A binder for the bacterial cell filamentation protein Fic faces a mixed chemical problem. The site combines helices, strands and loops, with greasy side chains lying next to acidic residues and polar backbone groups. Covering the greasy parts is generally favorable, but any polar group buried along the way needs a partner to replace the water it loses.

The target sequence, which may be one domain of the protein, is: MLPEKSNSEILLYQTEDGQLKIQVRLENETVWLTQAHMVELFQTTKQNISLHIKNIFEEGELDEKSVVKEYLTTATDGKNYKVNYYNLDVIISM

The starting design, an 86-residue minibinder, is: SEEREIIRTFSLAARFPRIRILFPIFILMFINRGDYDMAQFLQLVLDGVSPNSPRLHRILRRILRRERRLIRRIKRAFRRLIKRFQ

This is the structural model for those sequences.
Amino acid sequence: MLPEKSNSEILLYQTEDGQLKIQVRLENETVWLTQAHMVELFQTTKQNISLHIKNIFEEGELDEKSVVKEYLTTATDGKNYKVNYYNLDVIISM
Amino acid sequence: SEEREIIRTFSLAARFPRIRILFPIFILMFINRGDYDMAQFLQLVLDGVSPNSPRLHRILRRILRRERRLIRRIKRAFRRLIKRFQ
């Protein structure tokens, strides 16, 4: 099976007051968020998000390979960085 | 009843801006999956349809027959978020 070219859509969503803006990737019939966006969305710390994600996987309810995906993201310095994205199953398990 | 609890939780969640933003995101995702009952349920809640609406309850009953685990997980996630933002 050929790896699918990234045909994902990146969508910007914001609150009515514009104070929260998140970019969501729509791919493989699900939504994907970075850890940073989950921090903003849930108004918590990166540390707390990381702990919850670790607990979700340690409980064995979710298969990490199916709910985490890496994407190359170009930073403002022009360099590419590997960034982890987490799908709906992780988002609703938080 | 479970139906009323779900409707109350989703309706309350839609009143918090940081939770409400998830509704159009989830609606689009469910449309892409072909899950039109979930998409329609979320849209009706977002539009503020009465919690007593027979249409809302009919759609929810279909969801509970086919996807009870999924809607329960979303309800729990909304409850956790509501507690954070209250």

Nothing here comes from the bench: the structures and all changes in binding are model predictions. The binder meets the target with its second and fifth helices. Each design makes one edit to the template, meaning the best design so far, and is compared with it.

## Aspartate at 28

What happens when L28D puts an acid on the binder's second helix? Predicted affinity increases sharply. The leucine rested against the target's Leu26, whereas the aspartate hydrogen bonds to the target's Tyr13, and binder Met29 takes up contact with Leu26. This spot seems to suit a polar side chain better than a greasy one, though the hydrogen bond need not be the reason. L28D enters the template.

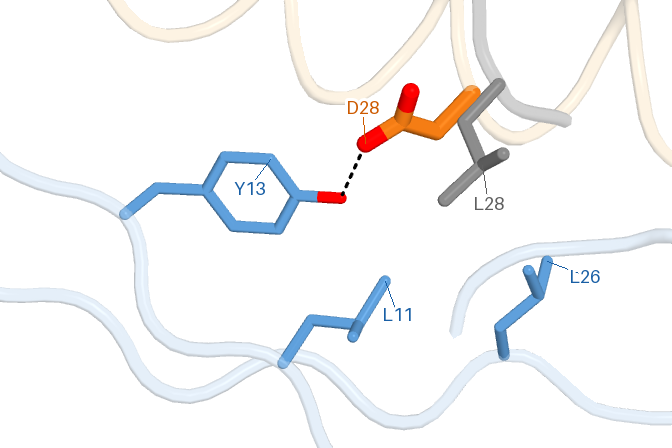
L28D near target Leu11, Tyr13 and Leu26, with the old side chain in gray, the new one in orange and target residues in blue. Each close-up shows one of several predicted models, with close polar atoms joined by dashes; the text counts only contacts that most of the models share.

## Isoleucine at 29

How does M29I fare, one position along? The design is expected to be a much weaker binder. Isoleucine keeps methionine's contacts with target Thr30, Val31 and Leu88 but misses Leu26. Binder Ile21 and Ile25 also lose touch with target Ile22 and Val24, respectively. A long, flexible chain probably fits here in a way that a short, branched one cannot, so Met29 stays.

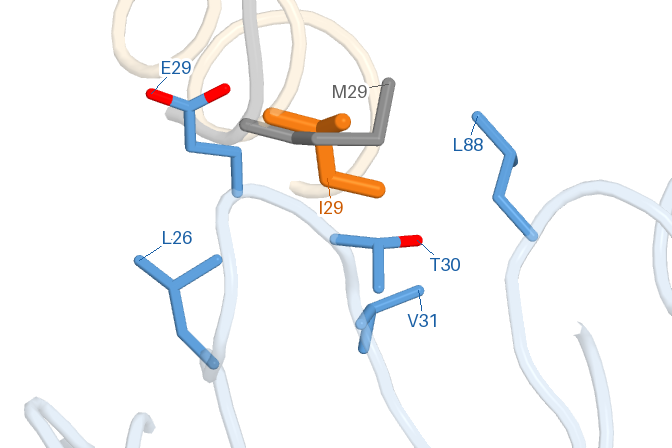
M29I among target Leu26, Glu29, Thr30, Val31 and Leu88.

## Valine at 22

What does L22V, a shortening on the same helix, do? It brings a large decrease in predicted affinity. Both side chains touch target Leu41, but binder Arg18 loses its hydrogen bond to the backbone of target Glu40. Leucine's particular shape may help seat this part of the helix, and it is retained.

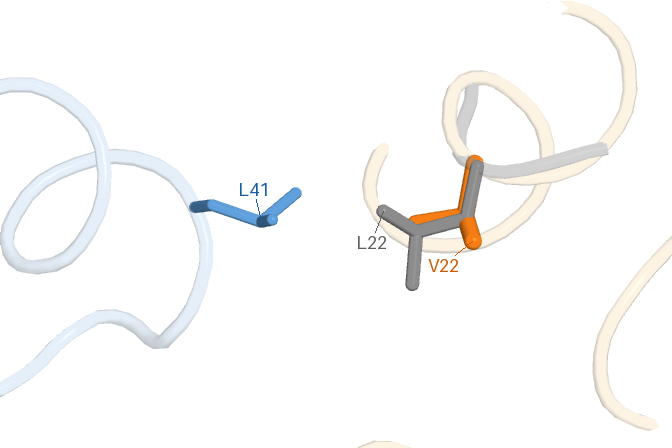
L22V beside target Leu41.

## Alanine at 32

Does trimming the second helix's asparagine with N32A matter? Predicted affinity is essentially unchanged. Alanine touches target Leu26 just as asparagine did, although binder Met29 slips away from that residue. The amide appears to add little, and the template keeps Asn32.

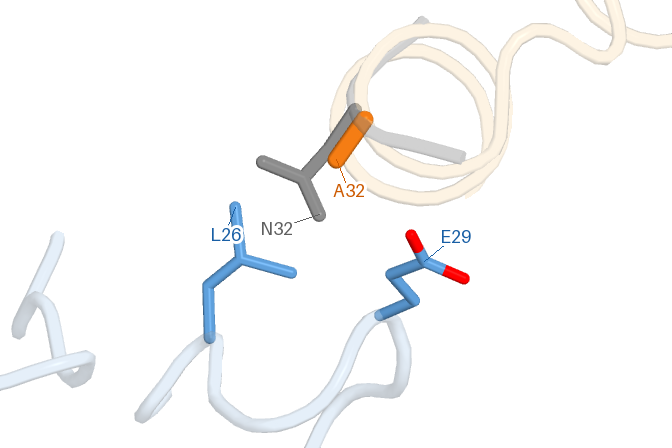
N32A with target Leu26 and Glu29.

## Glutamine at 25

What comes of I25Q, in the middle of the second helix? A far weaker binder is expected. Isoleucine nestles against Tyr13, Val24 and Val31 on the target's strands. With glutamine, the model cannot place the binder reliably, so there are no new contacts to interpret. A polar amide is plausibly a poor match for this hydrophobic patch, and Ile25 remains.

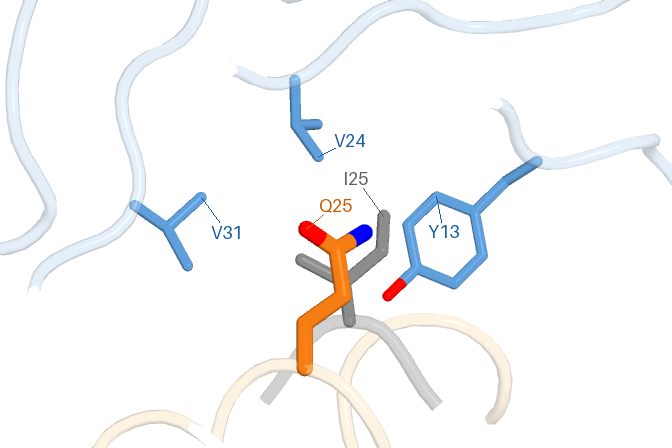
I25Q at target Tyr13, Val24 and Val31.

## Phenylalanine at 77

How does the fifth helix respond to A77F? Predicted affinity increases. Alanine reached only target Ile92, while the ring spans Phe42, Ile91 and Ile92, probably filling a hydrophobic space left open before. Elsewhere, binder Arg69 gains a salt bridge to target Glu61, and binder Arg80 a hydrogen bond to the Ile92 backbone. A77F joins L28D in the template.

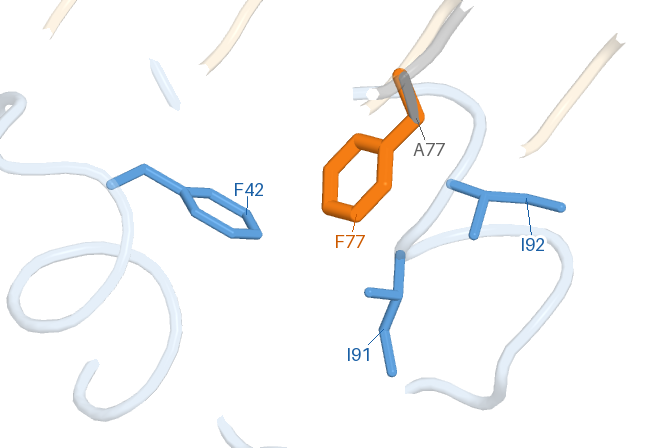
A77F with target Phe42, Ile91 and Ile92.

## Tyrosine at 77

And if F77Y adds a hydroxyl to that ring? Predicted affinity decreases steeply. Tyrosine meets the same target residues, Phe42, Ile91 and Ile92, so the contacts alone do not explain the result. The hydroxyl may be crowded, or buried without a partner. The template holds on to Phe77.

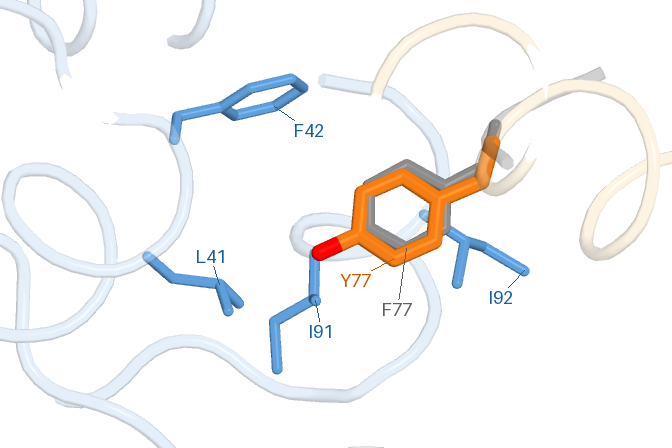
F77Y with target Leu41, Phe42, Ile91 and Ile92.

## Lysine at 69

What is the effect of R69K, which swaps positive side chains on the fifth helix? The design is expected to bind about as well as the template. Arginine's salt bridge to target Glu61 disappears, and lysine finds no lasting partner. The bridge seems to be worth little, as is common for ion pairs exposed to water. The edit is not carried forward.

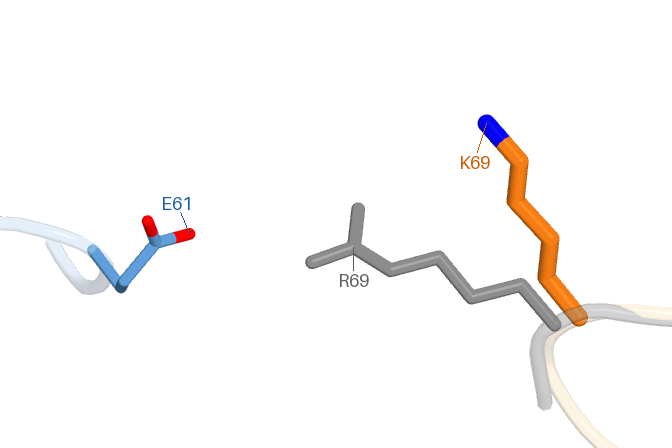
R69K near target Glu61.

## Glutamine at 69

Does removing the charge with R69Q make a difference? Predicted affinity holds steady. Glutamine also gives up the bridge to target Glu61 and makes no persistent contact of its own. Neither the bridge nor the charge appears necessary, but with nothing gained, Arg69 stays.

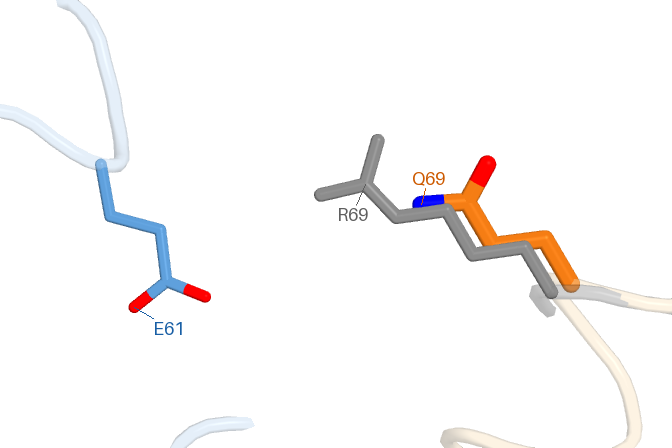
R69Q near target Glu61.

## Aspartate at 80

What follows when R80D reverses a charge further along the fifth helix? This design is expected to be a weaker binder. Arginine hydrogen bonds to the backbone at target Ile92 and Met94, while aspartate has no stable contact. The bridge from binder Arg69 to target Glu61 also goes. A short acid probably sits badly near the carbonyl oxygens at the end of the target chain. Arg80 is kept.

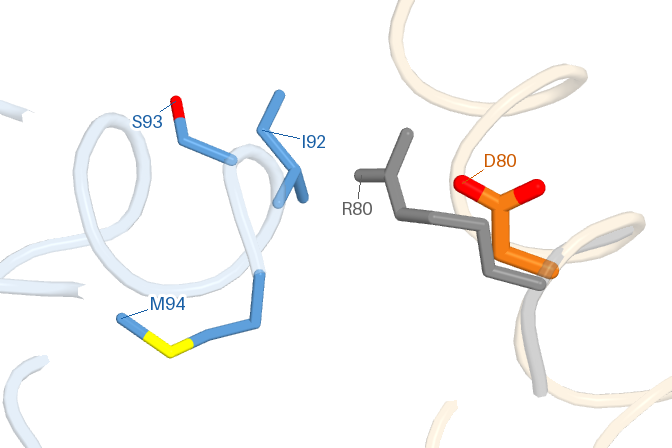
R80D near target Ile92, Ser93 and Met94.

## Tyrosine at 22

Back on the second helix, how does L22Y do? The decrease in predicted affinity is large. Leucine only grazes target Leu41 in this template, and tyrosine presses more fully against it. On the other helix, however, binder Ile74 loses target Ile92 and binder Arg69 loses target Glu61. The bulky ring may shift the binder out of its fit, so Leu22 stays.

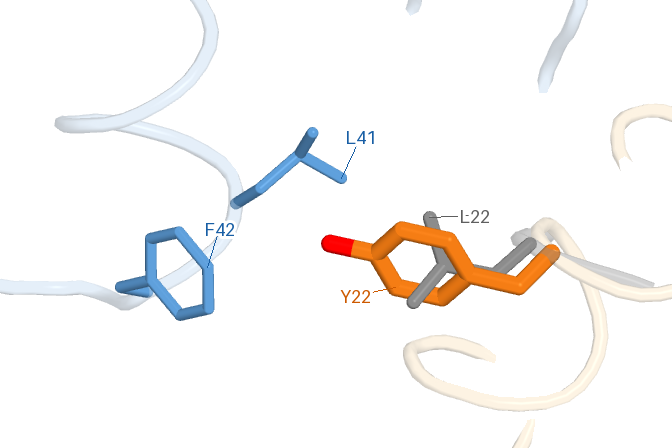
L22Y beside target Leu41 and Phe42.

## Lysine at 24

What does P24K do to this design's second helix? It is expected to make a stronger binder. Lysine preserves proline's contact with target Tyr13 and adds a hydrogen bond to the Gln14 backbone and a salt bridge with Glu16. Nearby, binder Arg18 and Ile21 gain target Leu41, and binder Arg20 meets Glu16, although contacts with target Leu26 and between Ile21 and Tyr13 fade.

Lysine's length and charge seem well matched to this acidic loop, and removing a proline may also steady the helix. The template now carries P24K too.

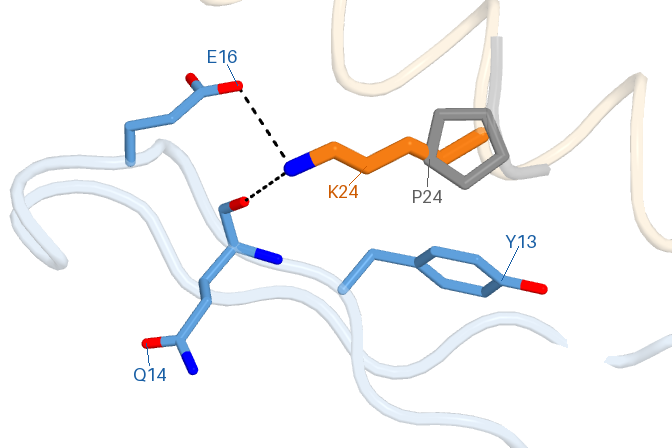
P24K with target Tyr13, Gln14 and Glu16.

## Leucine at 84

How does R84L play out near the end of the fifth helix? Predicted affinity decreases. Arginine donates a hydrogen bond to the backbone of target Phe42, which leucine's side chain cannot do, and leucine merely brushes that residue. Binder Arg20 also drifts from target Glu16. The faint greasy contact apparently fails to repay the lost bond, and Arg84 remains.

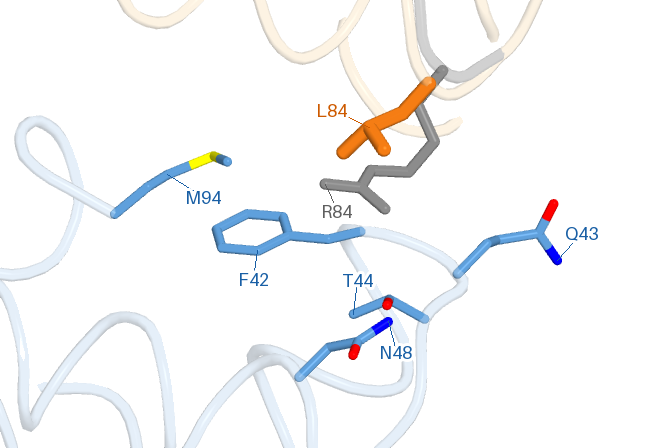
R84L near target Phe42, Gln43, Thr44, Asn48 and Met94.

## Asparagine at 22

What about L22N, which is similar in size but polar? A weaker binder is expected. Both residues make only glancing contact with target Leu41 and Phe42. Some contacts with target Tyr13 and Leu26 return, but binder Arg18 loses target Leu41, binder Ile21 loses target Leu20, and binder Lys24 loses its bridge to target Glu16. Taken with valine and tyrosine, this suggests that both shape and greasiness count here. Leu22 is retained.

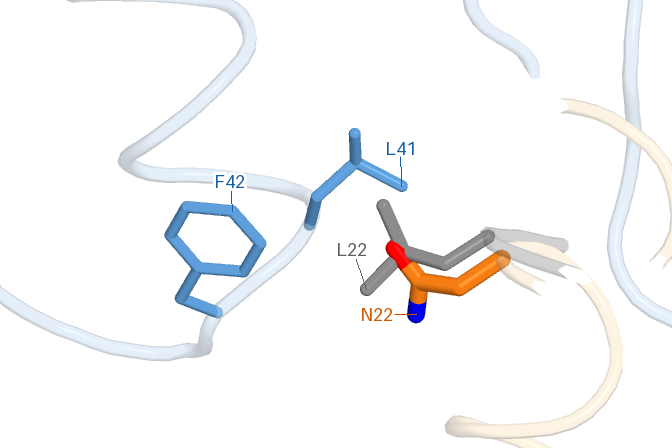
L22N beside target Leu41 and Phe42.

## Glutamine at 28

What changes when D28Q trades the acid for an amide? In predicted affinity, very little. Glutamine gives up aspartate's hydrogen bond to target Tyr13 and leans on target Leu26, as the original leucine did. Neither that bond nor the negative charge looks essential in this template, so the earlier gain may have come from simply making the position polar. Asp28 stays.

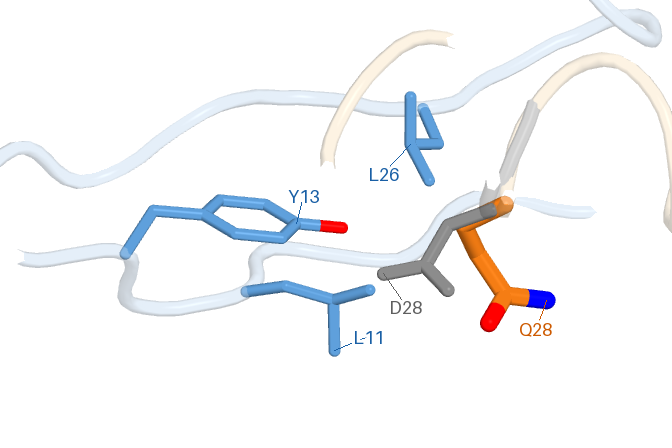
D28Q near target Leu11, Tyr13 and Leu26.

## Lysine at 80

How does R80K, which preserves the charge, compare? Predicted affinity stays about level. The hydrogen bond to the backbone of target Ile92 is lost, and lysine only skims Ser93 and Met94. Set beside aspartate, this suggests that a long, positive side chain matters more than that particular bond. The template keeps Arg80.

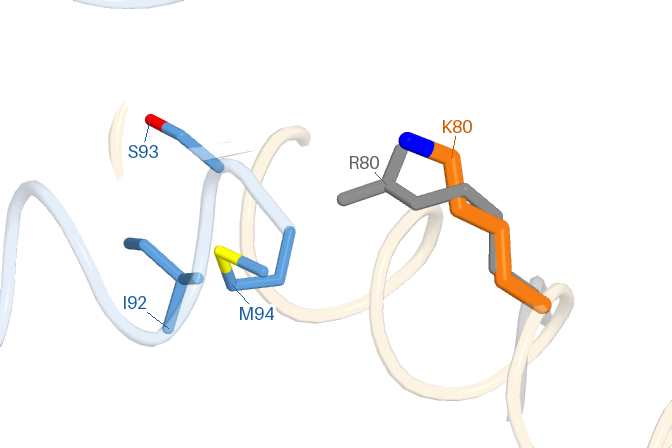
R80K near target Ile92, Ser93 and Met94.

## Lysine at 18

What does the same swap, R18K, do early in the second helix? The design is expected to be neither a stronger nor a weaker binder. Like arginine, lysine lies along target Leu20 and Leu41 and hydrogen bonds to the Glu40 backbone, though it drops the contact with Gln43. Either slender, positive chain seems able to do the job, and Arg18 is left in place.

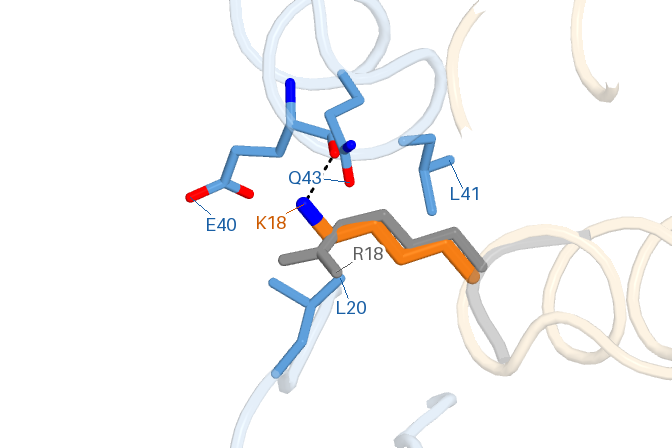
R18K with target Leu20, Glu40, Leu41 and Gln43.

## Tryptophan at 18

And when R18W puts a large ring there? Predicted affinity decreases. Of arginine's target partners, tryptophan keeps only Gln43, losing Leu20, Leu41 and the hydrogen bond to the Glu40 backbone. The rigid ring probably cannot follow the path that arginine and lysine take, so the edit is dropped.

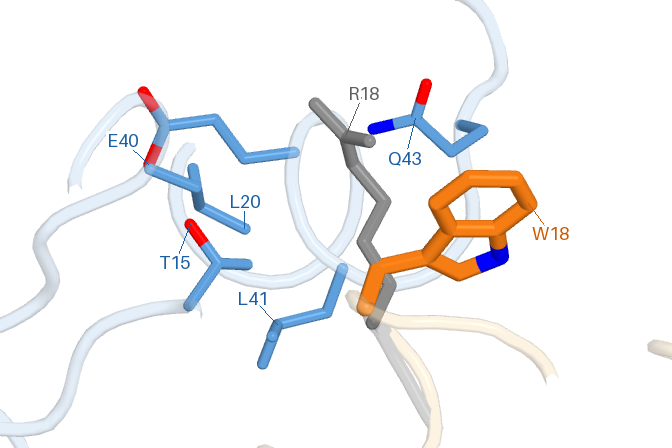
R18W with target Thr15, Leu20, Glu40, Leu41 and Gln43.

## What this target wants

The best design overall carries L28D, A77F and P24K. Its interface is modelled with confidence, and it is expected to be a much stronger binder than the starting design.

Its sequence is: SEEREIIRTFSLAARFPRIRILFKIFIDMFINRGDYDMAQFLQLVLDGVSPNSPRLHRILRRILRRERRLIRRIKRFFRRLIKRFQ

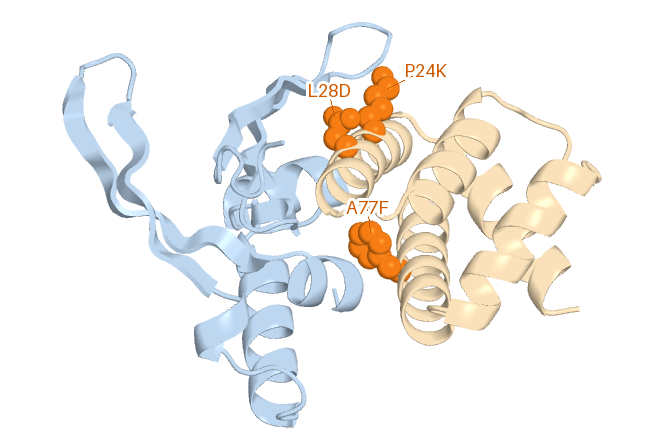
The whole final complex, with the target in pale blue, the binder in pale orange and side chains that differ from the start as orange spheres.

The predictions favor a hydrophobic center with closely fitted side chains. On the binder, that means Ile25 against the target's strands, flexible Met29 over target Thr30, Val31 and Leu88, Leu22 near target Leu41, and Phe77 among target Phe42, Ile91 and Ile92. Binder Ile21, Phe26, Ile74, Leu81 and Phe85 extend this surface, and binder Arg73 bonds to target Asp89 and Ser93, but these positions are untested.

Around that center, the predictions favor long, positive side chains facing the target's acids and backbone: lysine at binder position 24, arginine at 84, and either one at 18 and 80. Position 28 does well with a polar residue, aspartate or glutamine, while 32 and 69 tolerate the substitutions tried.

The changes to avoid, by these predictions, are polar groups at 25 and 77, a short branched chain at 29, a smaller, bulkier or polar replacement for Leu22, an acid at 80, and tryptophan at 18 or leucine at 84.